# Varying a minibinder against phosphatidylethanolamine-binding protein

The target was a phosphatidylethanolamine-binding protein from Actinomycetes.

Target sequence: MPLLGKLLRRFRASEARSPLSRPEYSGGAAIEVTSPAFTDGAAIPQKHAGKGVGDNVSPALQWTGVPADAKQLVLIMDDLDVPMPKPLMHTIAVLEPDLGGLAEGELKPGTAGVRLVKAFGDTYVGPRPIPGHGPHHYRFSVFALDHRIGDDVADHNALLSAMTGHVVARGALTGTYER

Starting binder sequence: YNPAEFREDFKLVDAMSDAQVEKVRIGLLQKMREALEDFDFSKVSFDEFEQMMYDVYRDHMNEAAAEFEAQ

Modelled complex:
């Protein structure tokens, strides 16, 4: 219903209210995240949009700058512009630290070196913004940690607690989607 | 939104004054923000979220129409 999006157009999450903006998640070094599917700030192809909009296929991602002594990587995909106080975490994955990227469609259960943690989704959930709300920014963040994330970490709250004080590098690629 | 734009987009009757139209718009926005403020996405699906937004819209607009017709 595009009229509700139009009504809420100026009501958008504040990135500053995200837990991920707190100093304990800032790290000290930068990770560069890229994709062959879109450049930073550009539109995400429809193929990568969520069910009912696109094919819900995760984009290919690559990254560099992971410190050699990193013990774990965490990938978080969030929507920075939902009409809520805080960004919406779509997808969380715990990754083996020697991964330099993911091929298209690899952000799913069963991929070697990838473990999904429950957020809004328990797998990749692509962009599905409210129609008429304007462009939403979808951020793919990669965090390098100085310790391992145990298998007992089951949801986004447990994940954030396990990351507190352990981020040594981070970076992100942001694309847009609008309907 | 101004009253003319909201009236047109949301199909409000021409007999409503601009003040009545604005009251409908502000009330709808307020109800949407309240419904969204405590929403816990860890407990609901995306489809349930979309349905909640539609239900808030439908209930508010039905209430506004009934209030206008009763005056």
């Amino acid at each position: 219903m595009p009229l509700l999006g139009k009504l809420l157009r100026r009501f958008r999450a504040s990135e500053a209210r995200s837990p991920l903006s707190r100093p304990e998640y800032s790290g000290g070094a930068a990770i560069e995240v890229t994709s062959p599917a879109f450049t930073d700030g550009a539109a995400i192809p429809q193929k990568h949009a969520g069910k009912g909009v696109g094919d819900n296929v995760s984009p290919a991602l690559q990254w560099t700058g992971v410190p050699a002594d990193a013990k774990q990587l965490v990938l978080i995909m969030d929507d920075l512009d939902v009409p809520m106080p805080k960004p919406l975490m779509h997808t969380i994955a715990v990754l083996e630290p020697d991964l330099g990227g993911l091929a298209e469609g690899e952000l799913k259960p069963g991929t070697a070196g990838v473990r999904l943690v429950k957020a809004f989704g328990d797998t990749y959930v692509g962009p599905r913004p409210i129609p008429g709300h304007g462009p939403h920014h979808y951020r793919f963040s990669v965090f390098a940690l100085d310790h391992r994330i145990g298998d007992d970490v089951a949801d986004h709250n447990a994940l954030l607690s396990a990351m507190t004080g352990h981020v040594v590098a981070r970076g992100a690629l942001t694309g847009t989607y609008e309907r | 939104y101004n009253p003319a734009e909201f009236r047109e987009d949301f199909k409000l009757v021409d007999a409503m004054s601009d003040a009545q139209v604005e009251k409908v718009r502000i009330g709808l926005l307020q109800k949407m923000r309240e419904a969204l403020e405590d929403f816990d996405f860890s407990k609901v699906s995306f489809d349930e979220f979309e349905q909640m937004m539609y239900d808030v819209y439908r209930d508010h607009m039905n209430e506004a129409a009934a209030e206008f017709e009763a005056q």

All structures and effects described here came from computation, and none was measured in an experiment.

## 1. Position 6

The first candidate, with tryptophan in place of the binder's Phe6, was predicted to bind more weakly than the starting design, which remained the parent sequence. Phe6, in the first helix, had only grazed the target's Leu7. The larger ring may have been hard to accommodate, but the candidate could not be placed reliably enough to tell.

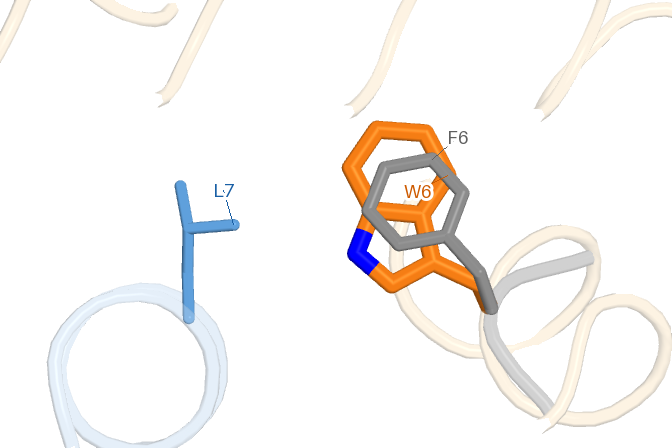
Tryptophan (orange) in place of the binder's Phe6 (gray), with target Leu7 (blue). Only one of the repeated predictions is pictured each time, with dashes for its possible hydrogen bonds; the description keeps to bonds found in a majority of the models.

## 2. Position 32

With tyrosine in place of Met32, in the binder's second helix, the modelled interface deteriorated, and the replacement was dropped. Both side chains rested against the target's Leu4 and Leu8. Flexible methionine probably fitted these helical leucines better than a rigid ring with a polar hydroxyl.

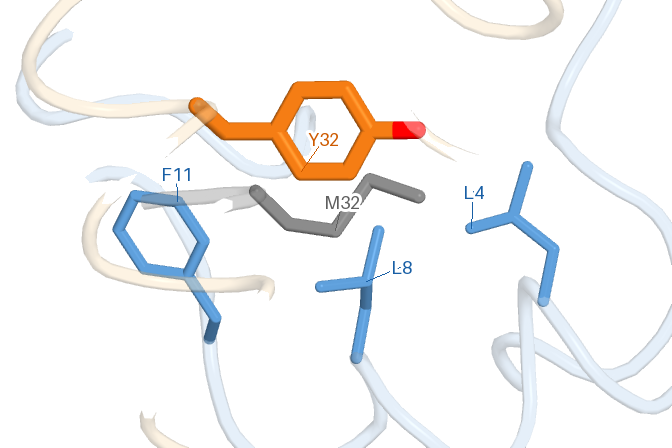
Tyrosine in place of Met32, with target Leu4, Leu8 and Phe11.

## 3. Positions 45 and 57

Valine in place of Ser45 and lysine in place of Tyr57 were together predicted to diminish binding sharply. Neither was kept. In the parent sequence, loop residue Ser45 skimmed the target's Phe120, while Tyr57, in the third helix, lay against target Met1 and Leu4. Putting a charge beside those nonpolar residues was a plausible cause, but the candidate had no dependable bound structure and the replacements were not tested separately.

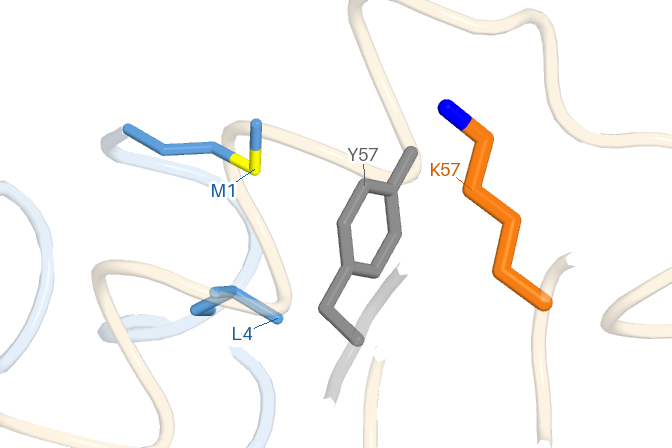
Lysine in place of Tyr57, overlaid on the parent's pose, with target Met1 and Leu4.

## 4. Position 10

Valine in place of Phe10 left predicted binding about the same, so the parent sequence stood. The shorter side chain, in the first helix, gave up phenylalanine's contact with target Leu3, suggesting that the ring was dispensable. Elsewhere, binder Glu22 formed a salt bridge with target Arg10, but binder Arg25 brought a like charge near that arginine, and binder Arg33 left target Phe11. These gains and losses may have cancelled out.

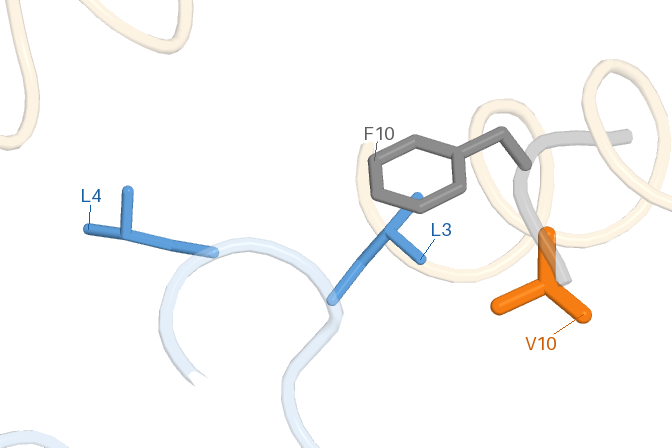
Valine in place of Phe10, with target Leu3 and Leu4.

## 5. Position 41

Proline in place of Phe41 was predicted to boost binding, and this candidate became the parent sequence. In the loop between the second and third helices, phenylalanine had touched the target's Met84, Leu88 and Phe120. Proline kept the latter two and exchanged Met84 for His156. Binder Phe39 also gained target Leu88 and binder Tyr1 gained target Met1, although binder Arg25 approached the like-charged target Arg10. Proline restricts the backbone, so it may have held the loop in a shape that suited this surface.

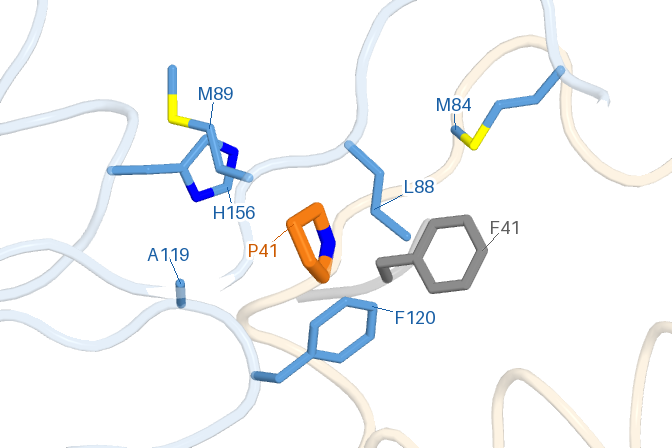
Proline in place of Phe41, with target residues including Met84, Leu88, Phe120 and His156.

## 6. Positions 45 and 46

With tyrosine in place of Ser45 and glutamate in place of Phe46, the modelled interface deteriorated greatly, and both were discarded. Tyr45 merely brushed the target's Lys118 and Phe120. Phe46, in the third helix, had nestled among target His90, Phe120, Val125 and Arg128, whereas glutamate kept Phe120 and formed a salt bridge with Arg128.

Meanwhile, binder Asp47 lost its own bridge to that arginine, binder Phe39 left target Phe120, and binder Ser42 lost its backbone hydrogen bond with target Ala119. The new charge pair apparently could not offset the combined disruption.

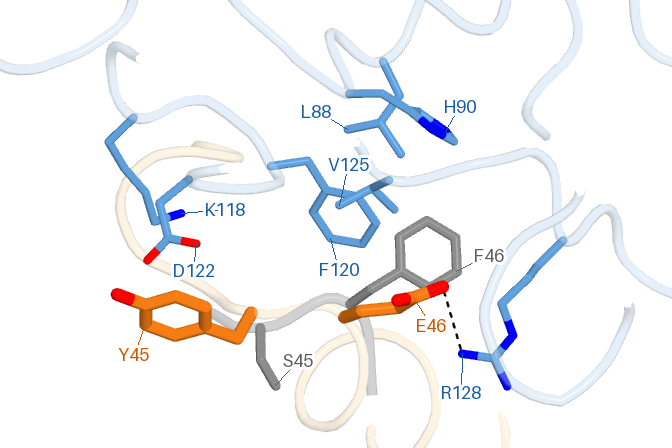
Tyrosine in place of Ser45 and glutamate in place of Phe46, with target residues including His90, Lys118, Phe120 and Arg128.

## 7. Positions 41 and 42

A candidate with serine in place of Pro41 and glutamate in place of Ser42 was predicted to bind far more weakly and was set aside. In the parent's loop, Pro41 met target Leu88, Phe120 and His156, and Ser42 made the backbone hydrogen bond with target Ala119. No trustworthy arrangement emerged for the new complex. Losing proline may have loosened the loop, though the added charge could also have contributed.

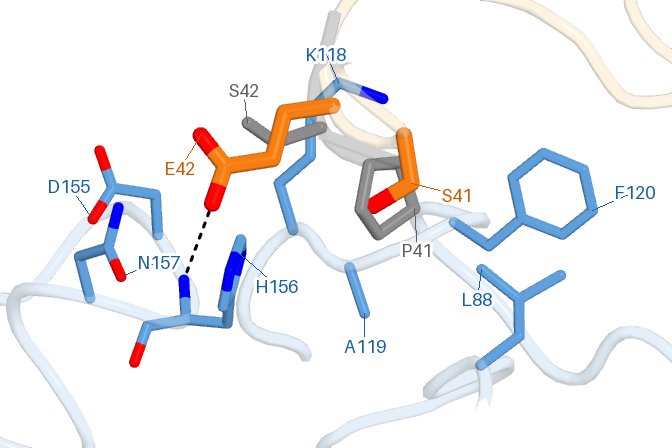
Serine in place of Pro41 and glutamate in place of Ser42, with target residues including Leu88, Ala119, Phe120 and His156.

## 8. Positions 10 and 40

Histidine in place of Phe10, paired with leucine in place of Asp40, was predicted to diminish binding greatly, leaving the parent sequence unchanged. Phe10 had leaned on target Leu3, while loop residue Asp40 had only faint contact with target His156 and Asn157. The candidate's placement was uncertain, and those modest contacts did not explain so large a loss.

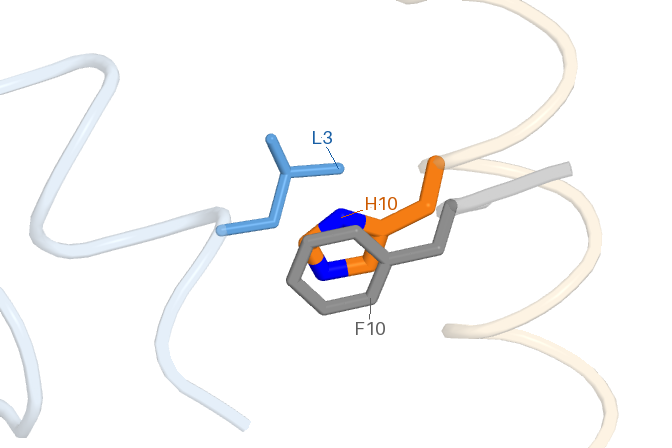
Histidine in place of Phe10, with target Leu3.

## 9. Position 46

With methionine in place of Phe46, the modelled interface was about as good as before, and phenylalanine stayed. Methionine held target Phe120 and Arg128 but not His90 or Val125. Binder Phe39 lost target Leu88 and Phe120, and the hydrogen bond from binder Ser42 disappeared, while binder Phe10 gained target Pro2. A sizeable hydrophobic side chain seemed sufficient here, even without a ring.

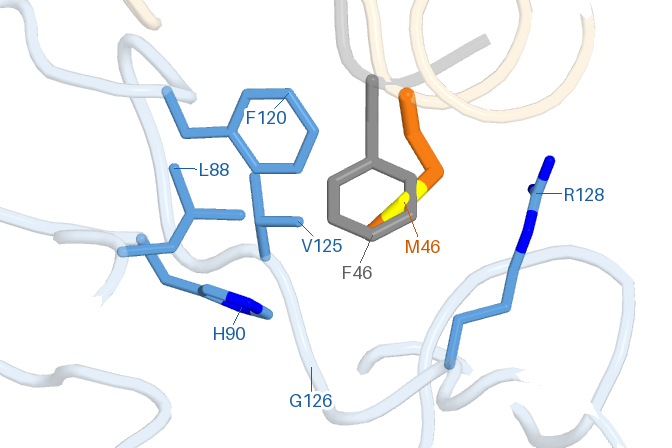
Methionine in place of Phe46, with target residues including His90, Phe120, Val125 and Arg128.

## 10. Position 54

Valine in place of Tyr54, in the third helix, was predicted to diminish binding and was not retained. Tyrosine had pressed against target Met1, whereas valine scarcely reached Met1 and Leu4. The binder also shifted: its Tyr1 moved from target Met1 to Lys6 and Leu7, its Glu5 formed a salt bridge with Lys6, and its Arg25 left target Leu7 and Arg10. Tyrosine's bulk may have helped to seat the binder.

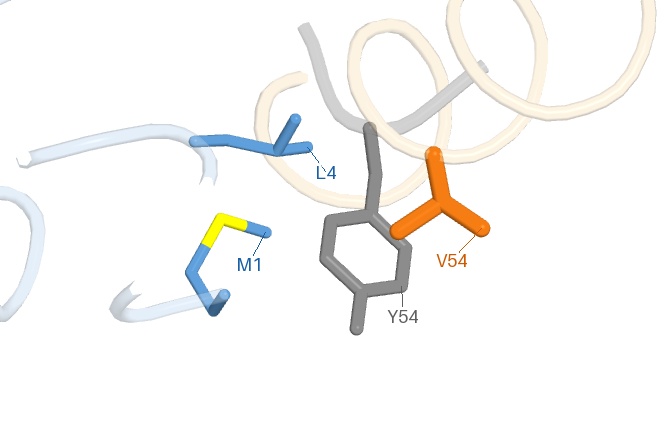
Valine in place of Tyr54, with target Met1 and Leu4.

## 11. Positions 6 and 42

Valine in place of Phe6 and tyrosine in place of Ser42 made little difference to predicted binding, and neither was carried forward. Phe6 had by now settled against target Met1 and Pro2, but valine hardly reached Met1. Tyr42 spread over target Leu88, Met89, Ala119, Phe120 and His156, with hydrogen bonds to Met89 and Lys118. However, binder Phe39 lost Leu88 and Phe120, so tyrosine may largely have taken over surface that was already in use.

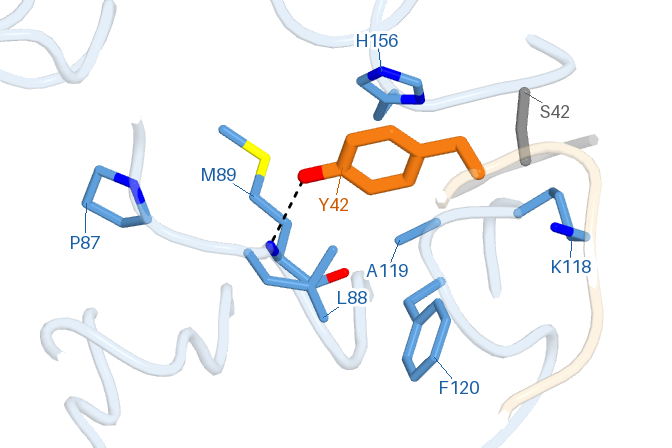
Tyrosine in place of Ser42, with target residues including Leu88, Met89, Lys118 and Phe120.

## 12. Position 29

The candidate with alanine in place of Leu29 was predicted to bind far more tightly and became the parent sequence. Both side chains touched target Phe11 from the second helix. With alanine, binder Met32 also reached Phe11 and binder Met61 reached target Leu7, although binder Val44 lost target Phe120. The small methyl group probably let the helix settle more snugly against the target. Alanine's strong preference for helices may also have helped.

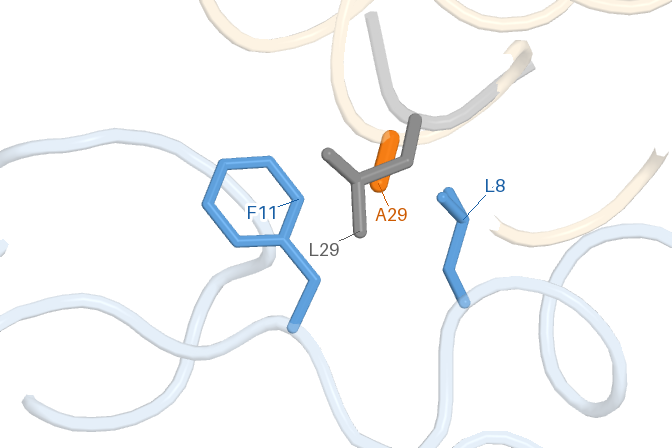
Alanine in place of Leu29, with target Leu8 and Phe11.

## 13. Position 36

Phenylalanine in place of Leu36, in the second helix, left predicted binding essentially unchanged and was not adopted. Either side chain lay against target Met84. Among the changes nearby, binder Arg33 gained target Pro85 and binder Phe49 lost target Val82. This target loop appeared to accept a larger hydrophobic group without rewarding it.

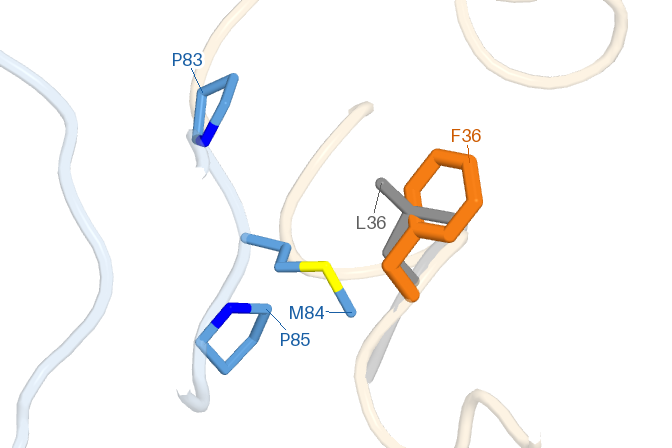
Phenylalanine in place of Leu36, with target Pro83, Met84 and Pro85.

## 14. Position 39

With glycine in place of Phe39, the modelled interface deteriorated severely, so phenylalanine was retained. Its ring had reached from the binder's loop to target Met84, Leu88 and Phe120, whereas glycine made no lasting contact. Binder Met32 and Arg33 also lost target Phe11. Removing the ring probably both uncovered a hydrophobic patch and made the loop more flexible.

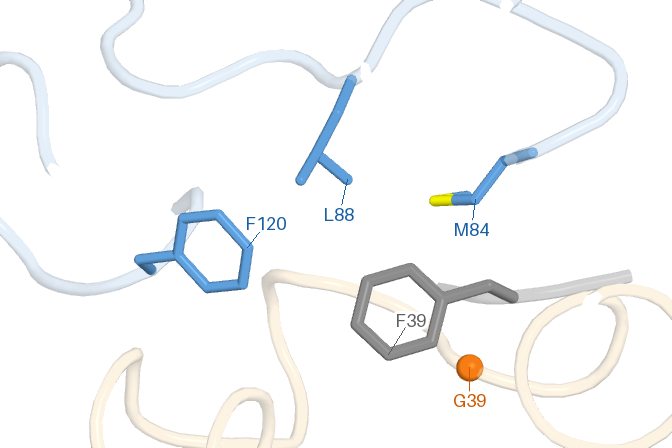
Glycine in place of Phe39, with target Met84, Leu88 and Phe120.

## 15. Position 28

Tyrosine in place of Leu28, in the second helix, was predicted to diminish binding steeply and was rejected. Leucine had sat against target Leu7 and Leu8, while tyrosine met Leu4 and Leu8. Binder Met32 lost target Leu8, and binder Met61 lost target Leu7. As at position 32, a bulky ring seemed to fit poorly among the target's leucines.

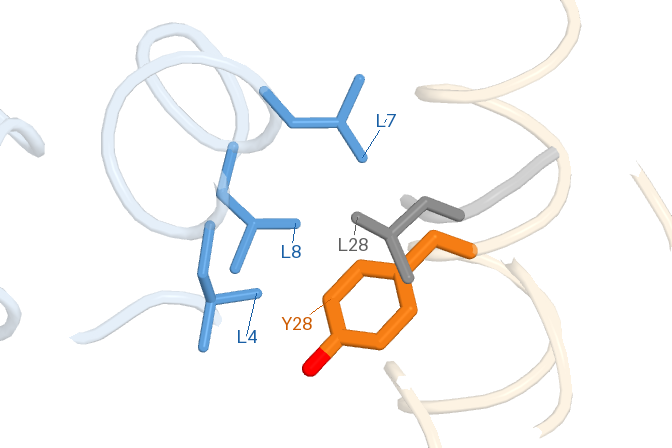
Tyrosine in place of Leu28, with target Leu4, Leu7 and Leu8.

## 16. Positions 6 and 10

With glutamate in place of Phe6 and glutamine in place of Phe10, the modelled interface improved, and both were kept. Where Phe6 had touched target Met1 and Pro2, glutamate touched Met1 and Leu3 and formed a hydrogen bond to the Leu3 backbone. Gln10 retained only a trace of phenylalanine's contact with Leu3. Backbone amides at the start of a helix often lack partners, so a carboxylate plausibly suited this spot, although neither replacement was tested alone.

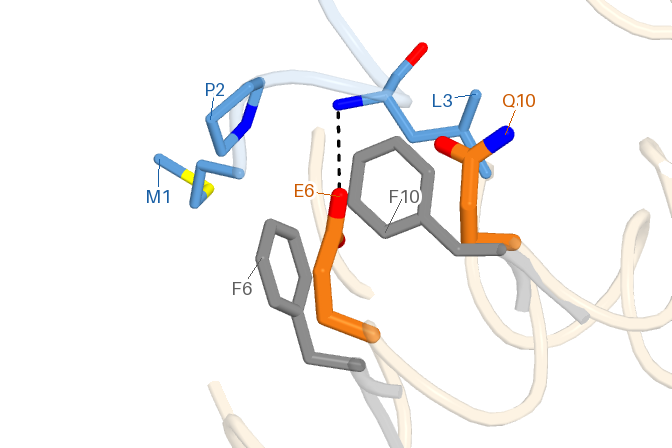
Glutamate in place of Phe6 and glutamine in place of Phe10, with target Met1, Pro2 and Leu3.

## What the predictions favored

The last candidate was the best overall and was predicted to bind far more tightly than the start. It carried glutamate in place of Phe6, glutamine in place of Phe10, alanine in place of Leu29 and proline in place of Phe41.

Final binder sequence: YNPAEEREDQKLVDAMSDAQVEKVRIGLAQKMREALEDFDPSKVSFDEFEQMMYDVYRDHMNEAAAEFEAQ

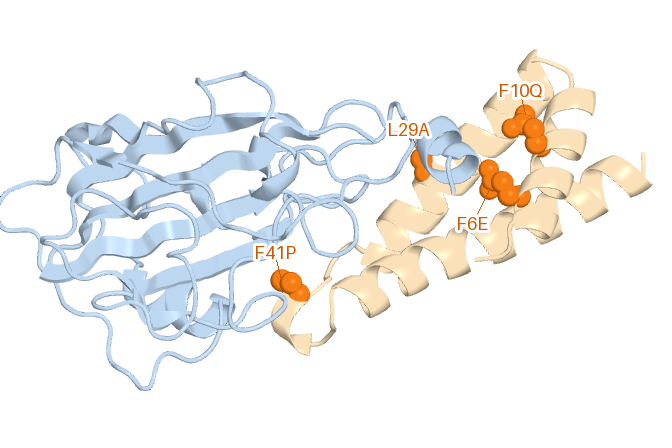
The whole final complex, with the target in pale blue, the binder in pale orange and side chains that differ from the start as orange spheres.

Against the target's Leu4, Leu7, Leu8 and Phe11, the predictions favored nonaromatic hydrophobic side chains on the binder's second helix: leucine at 28, methionine at 32 and a small alanine at 29. Near the target's first residues, they favored keeping binder Tyr54 and probably Tyr57, along with the polar pair Glu6 and Gln10.

Around the target's Met84, Leu88 and Phe120, they favored a binder loop with phenylalanine at 39 and proline at 41, flanked by leucine or phenylalanine at 36 and phenylalanine or methionine at 46. The final model also held a backbone hydrogen bond from binder Ser42 to target Ala119. Salt bridges joined binder Asp47 and Glu50 to target Arg128, binder Glu22 to target Arg10, and binder Glu37 to target Arg17, though these acidic residues were never varied.

The predictions argued against tyrosine at binder position 28 or 32, glycine at 39 and valine at 54. Charges at 42, 46 or 57 also looked unfavorable, but appeared only in paired replacements. Overall, the modelled target preferred side chains sized to fit its hydrophobic patches, and extra bulk alone brought no gain.